# Shaping a nanobody against a Fido domain-containing protein

Target, a Fido domain-containing protein: MTRYLSLAEFWYLAEHVTGINAATLIKASRVELADSALHAPQAGFGDTDFYPDAYDKAAVLACRIAWNHPLPDGNKRAAWACLLLFIDLNNGSWNDEHPVTDDAVEAMLAVAAREVDEQWFANWLRERVTFRT

Starting nanobody: QVQLQESGGGLVQAGGSLRLSCAASGIILSEYLVAWYRQTPGKQRERIAIINREGRPRYVDSVKGRFTISRDDAKNTMYLQMNSLIPEDTAVYYCNLVLDLGPEDEEFWGRGTQVTVSS

Modelled complex:
């Protein structure tokens, strides 16, 4: 069963990547946009899951945080941190070294600038991450 | 203390060239990806060029072929060569260092240098 991130986990990660305590961040942030991004991987209609595999779910999570811009700053770093936690909680592992390589930084910059879409990023993850079932 | 200082901006006529420099102190530049951003009043900063630790550059379409990003890690300095300038290039230009996307704040910004391109 897929493990999804909560708002509490989002604020914890956002506090760490920005250096700003969670209470201050919440006041300065658009909480509804963070919540929307965190729920996006669960989107569906009836029995149809719009993001059925873990790569699609991970990609939409990261892209929606970056695009919804819930934080005043640090949204790319927050998106990446949430992505790492999602992968770890769902038994994924990186095929190469961790932490971030130049390709990861460039990919997140391209995502944030809307130069690539969610499917591109899902495929980028398929090349670099393995989920155990 | 980490400091980034941009220089080389100024007023230039359309078709002209400028070379921006960004000198870094308090860090080892070779550990970072290096980018140039620009900002016009009332708009968000946009990334226009980035060069990775291996020296591979990437550019946005609006500057590709006209601008060249480079790094001199031995001098702890990075550069943006801007050729064939047009009035739309008028902006404040910022250098930016990115270590990775980790949980610590390893992103540093310069104070900016104004570039004004007159017709």
């Amino acid at each position: 069963m897929t493990r999804y991130l909560s708002l509490a986990e989002f604020w914890y990660l956002a506090e760490h990547v920005t250096g700003i305590n969670a209470a201050t961040l919440i006041k300065a942030s658009r909480v509804e946009l963070a919540d929307s991004a965190l729920h996006a991987p669960q989107a569906g209609f009836g029995d149809t899951d719009f993001y059925p595999d873990a790569y699609d779910k991970a990609a939409v999570l990261a892209c929606r945080i970056a695009w919804n811009h819930p934080l005043p700053d640090g949204n790319k770093r927050a998106a990446w941190a949430c992505l790492l936690l999602f992968i770890d909680l769902n038994n994924g592992s990186w095929n190469d070294e961790h932490p971030v390589t130049d390709d990861a930084v460039e990919a997140m910059l391209a995502v944030a600038a809307r130069e690539v879409d969610e499917q591109w990023f899902a495929n980028w993850l398929r090349e670099r991450v393995t989920f155990r079932t | 203390q980490v400091q980034l200082q941009e220089s080389g901006g100024g007023l230039v006529q359309a078709g002209g060239s400028l070379r921006l420099s960004c000198a870094a102190s308090g860090i080892i530049l070779s550990e970072y990806l290096v980018a140039w951003y620009r900002q016009t009043p009332g708009k968000q900063r946009e990334r226009i060029a980035i060069i990775n630790r291996e020296g591979r550059p990437r550019y946005v379409d609006s500057v590709k072929g006209r601008f060249t990003i480079s790094r001199d890690d031995a001098k702890n300095t990075m550069y943006l060569q801007m050729n064939s300038l047009i009035p739309e290039d008028t902006a404040v230009y910022y250098c930016n260092l990115v270590l990775d996307l980790g949980p610590e704040d390893e992103e540093f910004w310069g104070r900016g240098t104004q570039v004004t391109v007159s017709s």

The site is mostly helical. The target's acidic Asp102, Asp103 and Glu106 face the binder's CDR2 loop, while its hydrophobic Trp80, Val105 and Met108 meet CDR3, with its Arg77 nearby. Residues are numbered sequentially along each chain, not by an antibody scheme.

All structures and shifts in binding here are computed from modelled interfaces, not measured. Each candidate edits the working design, meaning the best binder so far, and is compared with it.

## Around target Val105 and the acidic patch

What do Val34Ala and Asp100Thr do together? Binder Val34 has no steady target contact, and Asp100 only grazes target Arg77 and Val105. The candidate comes out behind in the prediction. It yields no reliable pose, so contacts cannot say which edit is responsible.

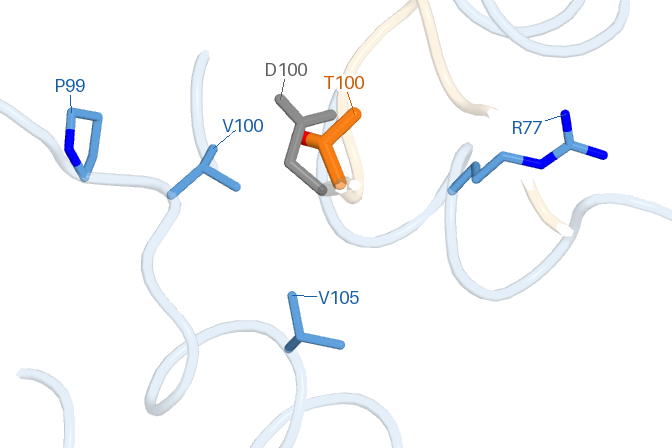
Asp100Thr near target Arg77 and Val105, with the old side chain gray, the new one orange and target residues blue. These views use one predicted model apiece and draw its polar contacts as dashes; only those that persist from model to model count as bonds in the text.

How about Val98Ala with Asp100Ile? Both original residues brush target Val105, and the aspartate also reaches target Arg77. Predicted binding is weaker. The new placement is uncertain, though even light contacts may help position CDR3.

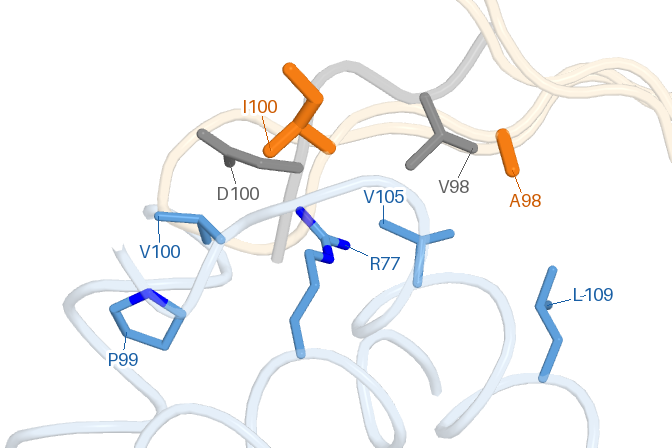
Asp100Ile and Val98Ala beside target Arg77, Val105 and Leu109.

What follows from Arg56Tyr and Glu107Arg? Binder Arg56 forms salt bridges with target Asp103 and Glu106, while binder Glu107 has no lasting partner. This pair scores below the working design and has no dependable pose. Tyrosine cannot supply the positive charge that matched those acids, a plausible cost.

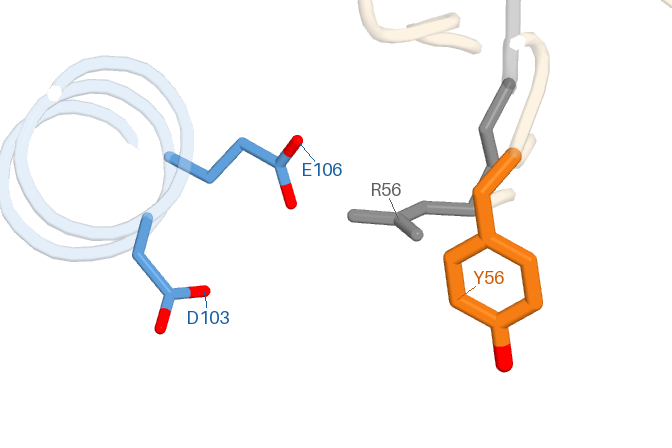
Arg56Tyr with target Asp103 and Glu106.

Do Leu33Ile and Asp100Asn make a difference? Binder Leu33 rests against target Asp102 and Val105, and binder Asp100 skims target Arg77 and Val105. The edits are predicted to diminish binding. Their contacts are unresolved, but isoleucine branches closer to the backbone and may fit leucine's space poorly.

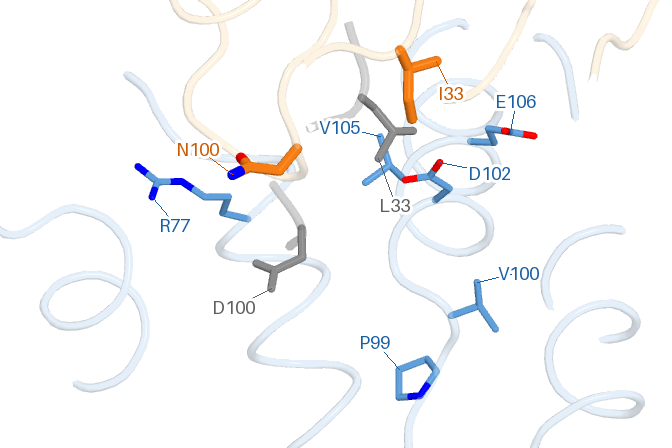
Leu33Ile and Asp100Asn among target Arg77, Asp102, Val105 and Glu106.

What happens with two tryptophans, Gly102Trp and Glu107Trp? Binder Gly102 just reaches target Arg77, and binder Glu107 makes no steady contact. The prediction puts this candidate behind, without settling on a pose. The large rings might crowd CDR3 or alter its shape.

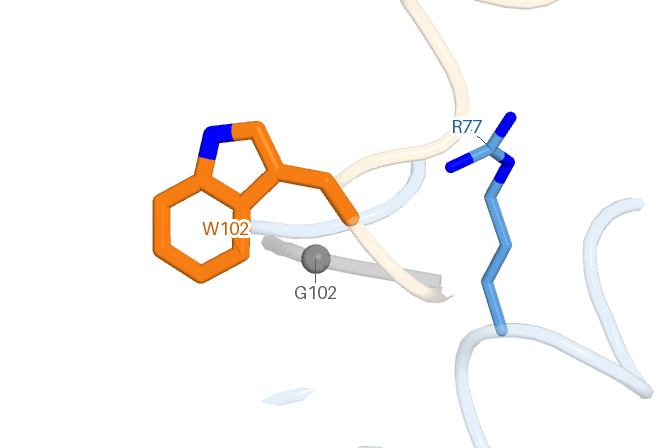
Gly102Trp near target Arg77, with the variant laid onto the earlier design's pose.

How do Ile28Thr, Leu29Ile and Asp100Thr fare? Neither CDR1 residue holds a target contact, and the aspartate lightly touches target Arg77 and Val105. The trio comes out ahead in the prediction and becomes the working design. The edited positions keep much the same contacts, while binder Leu33 gains packing against target Glu106. A subtle repositioning may be responsible, but no edit is isolated, and Asp100Thr also belonged to a losing pair.

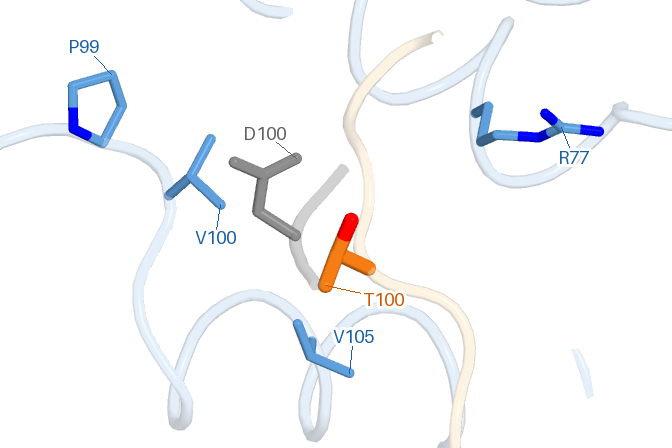
Asp100Thr alongside target Arg77, Val100 and Val105.

## CDR3, target Arg77 and the hydrophobic patch

Where do Ile50Val and Asp105Asn lead? Binder Ile50 grazes target Glu106 and Leu109, and binder Asp105 grazes target Arg77. Predicted binding is far weaker, and no trustworthy pose emerges. Such light contacts hardly explain the drop, although removing a negative charge near an arginine could contribute.

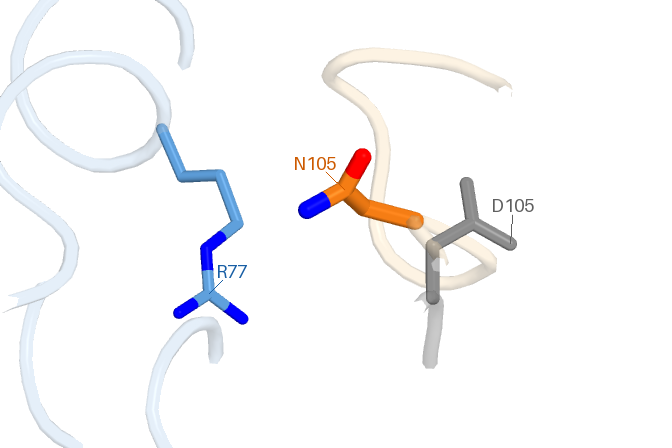
Asp105Asn next to target Arg77.

What if Thr100Tyr accompanies Leu101Ala? Binder Thr100 brushes target Arg77 and Val105, while binder Leu101 nestles against target Trp80, Ala104, Val105 and Met108. The candidate scores far below the working design and cannot be placed reliably. Alanine probably leaves the hydrophobic patch poorly covered, and tyrosine may add crowding.

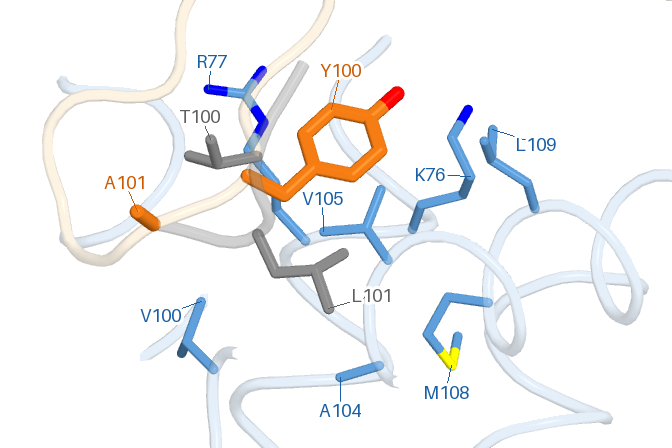
Leu101Ala and Thr100Tyr laid onto the earlier design's pose, near target Arg77, Ala104, Val105 and Met108.

How does the loop respond to Pro103Leu and Asp105Ser? Binder Pro103 lies against target His16 and Val17, and binder Asp105 just meets target Arg77. These edits are predicted to diminish binding greatly. The pose is unclear, but losing proline's rigidity, aspartate's charge or both could unsettle the loop.

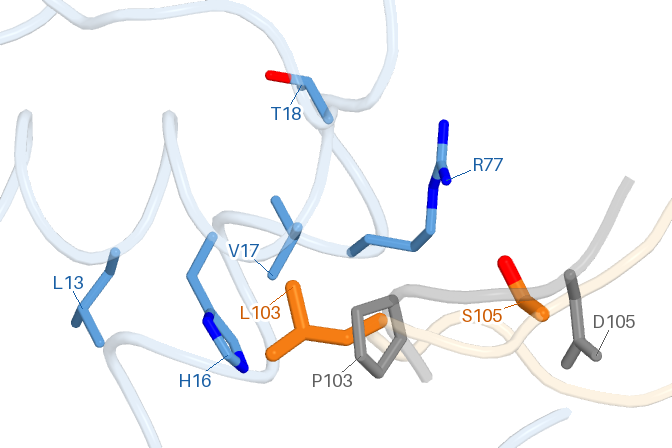
Pro103Leu and Asp105Ser laid onto the earlier design's pose, by target His16, Val17 and Arg77.

## The acidic patch and the CDR3 rim

What comes of Arg58Asn and Gly102Ala? Binder Arg58 makes a salt bridge with target Glu106, and binder Gly102 skims target Arg77. Predicted binding is stronger, so both edits carry forward. Binder Asn58 hydrogen-bonds to the same glutamate, Ala102 still only skims the arginine, and binder Leu99 now packs against it. A neutral polar partner apparently suffices for target Glu106, and alanine may steady CDR3, but their contributions cannot be separated.

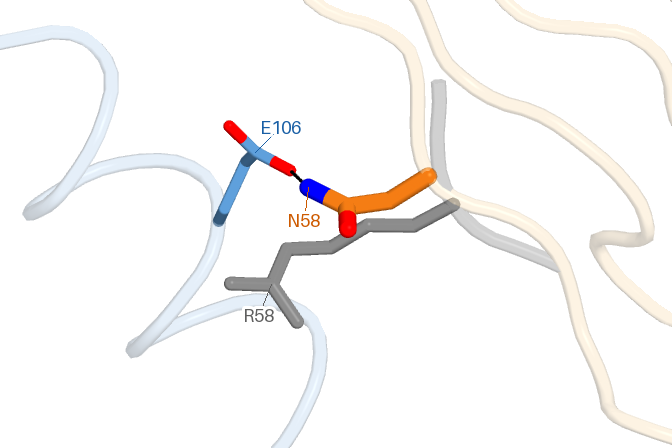
Arg58Asn facing target Glu106.

What is the effect of Asn52Phe with Glu54Leu? Binder Asn52 sits against target Asp102, while binder Glu54 has no steady contact. The candidate comes out far behind in the prediction, with its placement unresolved. A bulky nonpolar ring probably suits that charged aspartate less well than a small amide does.

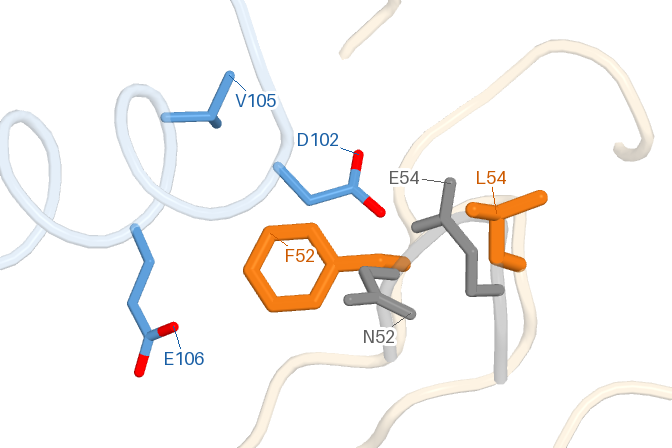
Asn52Phe and Glu54Leu near target Asp102, Val105 and Glu106.

And Val34Ala with Glu104Lys? Binder Val34 still lacks a steady contact. Binder Glu104 shares a backbone-to-backbone hydrogen bond with target Val17 and leans on target Gly19. The pair is predicted to boost binding and joins the working design.

Binder Ala34 gains no steady contact, and Lys104 trades the old ones for a faint touch on target Arg77. Binder Thr100 now packs against target Lys76 and Leu109, and binder Pro103 gains a backbone hydrogen bond to target Arg77. Binder Arg47, Leu99 and Pro103 lose packing against target Leu109, Arg77 and His16, respectively. CDR3 seems to have reseated. Val34Ala appeared earlier in a losing pair, so its own effect remains unclear.

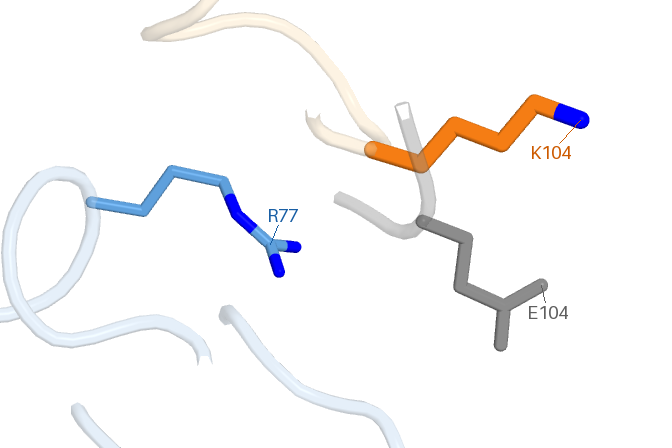
Glu104Lys near target Arg77, with the old binder laid onto the new pose.

## The helix bearing target Asp102 and Val105

How do Leu33Val and Glu54Arg compare? Binder Leu33 contacts target Asp102, Val105 and Glu106, and binder Glu54 now grazes target Asp102. The candidate scores far below the working design and lacks a dependable pose. Valine, like the earlier isoleucine, branches near the backbone, which suggests that leucine's shape matters, though neither edit came alone.

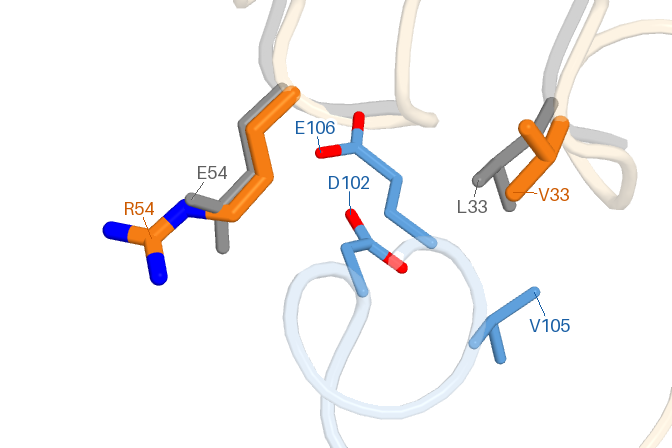
Leu33Val and Glu54Arg beside target Asp102, Val105 and Glu106.

What about Asn58Gly and Leu101Phe? Binder Asn58 hydrogen-bonds to target Glu106, and binder Leu101 covers target Trp80, Ala104, Val105 and Met108. Predicted binding is much weaker, with no reliable structure to inspect. Glycine has no side chain to make that bond, and phenylalanine, though hydrophobic, may be too bulky for the patch.

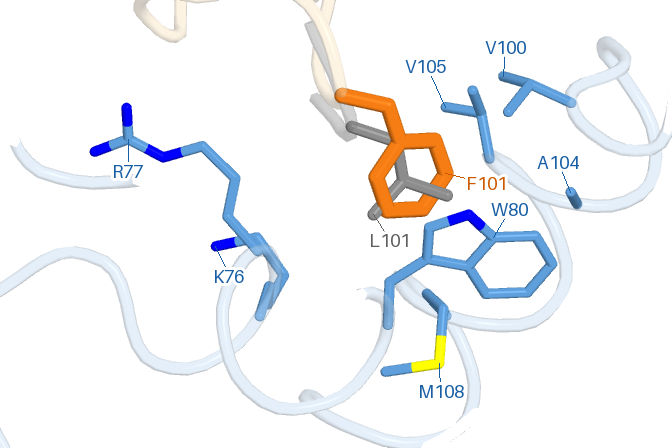
Leu101Phe among target Trp80, Ala104, Val105 and Met108.

What do Arg53Val and Thr100Glu bring? Binder Arg53 engages target Asp102 through packing, a salt bridge and a backbone hydrogen bond. Binder Thr100 rests against target Lys76, Val105 and Leu109. The prediction leaves this candidate far behind and its pose uncertain. Likely costs are the lost salt bridge and a charge placed beside hydrophobic side chains.

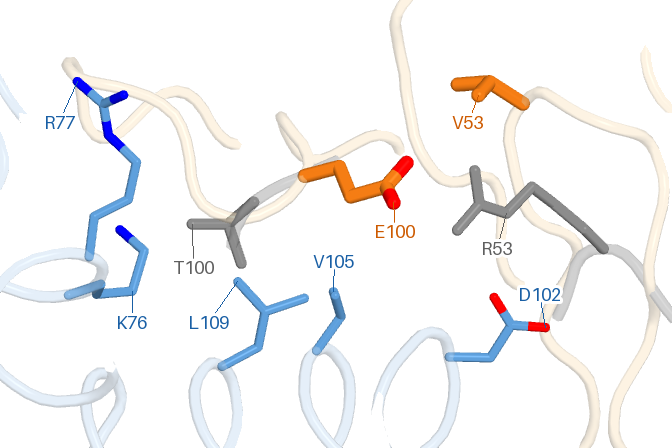
Thr100Glu and Arg53Val with target Lys76, Asp102, Val105 and Leu109.

## The whole interface

The best design carries Ile28Thr, Leu29Ile, Val34Ala, Arg58Asn, Asp100Thr, Gly102Ala and Glu104Lys. Its predicted binding is far stronger than the starting nanobody's, and its interface is modelled with moderate confidence.

Final sequence: QVQLQESGGGLVQAGGSLRLSCAASGITISEYLAAWYRQTPGKQRERIAIINREGRPNYVDSVKGRFTISRDDAKNTMYLQMNSLIPEDTAVYYCNLVLTLAPKDEEFWGRGTQVTVSS

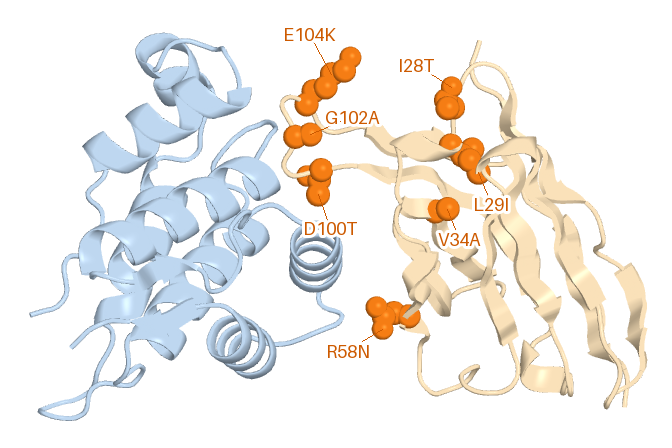
The final complex, with the target pale blue, the binder pale orange and side chains that differ from the start as orange spheres.

At the acidic patch, the predictions favor positive and polar side chains: binder Arg53 and Asn52 at target Asp102, binder Arg56 at target Asp103, and binder Asn58 at target Glu106. Further salt bridges join binder Arg47 to target Glu115 and binder Asp105 to target Arg77.

For packing around target Val105, they favor leucines at binder positions 33 and 101 and a compact, neutral threonine at 100, with proline at 103 offering its backbone to target Arg77.

They disfavor candidates that reshape those leucines, remove the charge at binder positions 53, 56 or 105, or put aromatic bulk at 52, 100 or 102. Because the edits always came in groups, each of these preferences is an inference.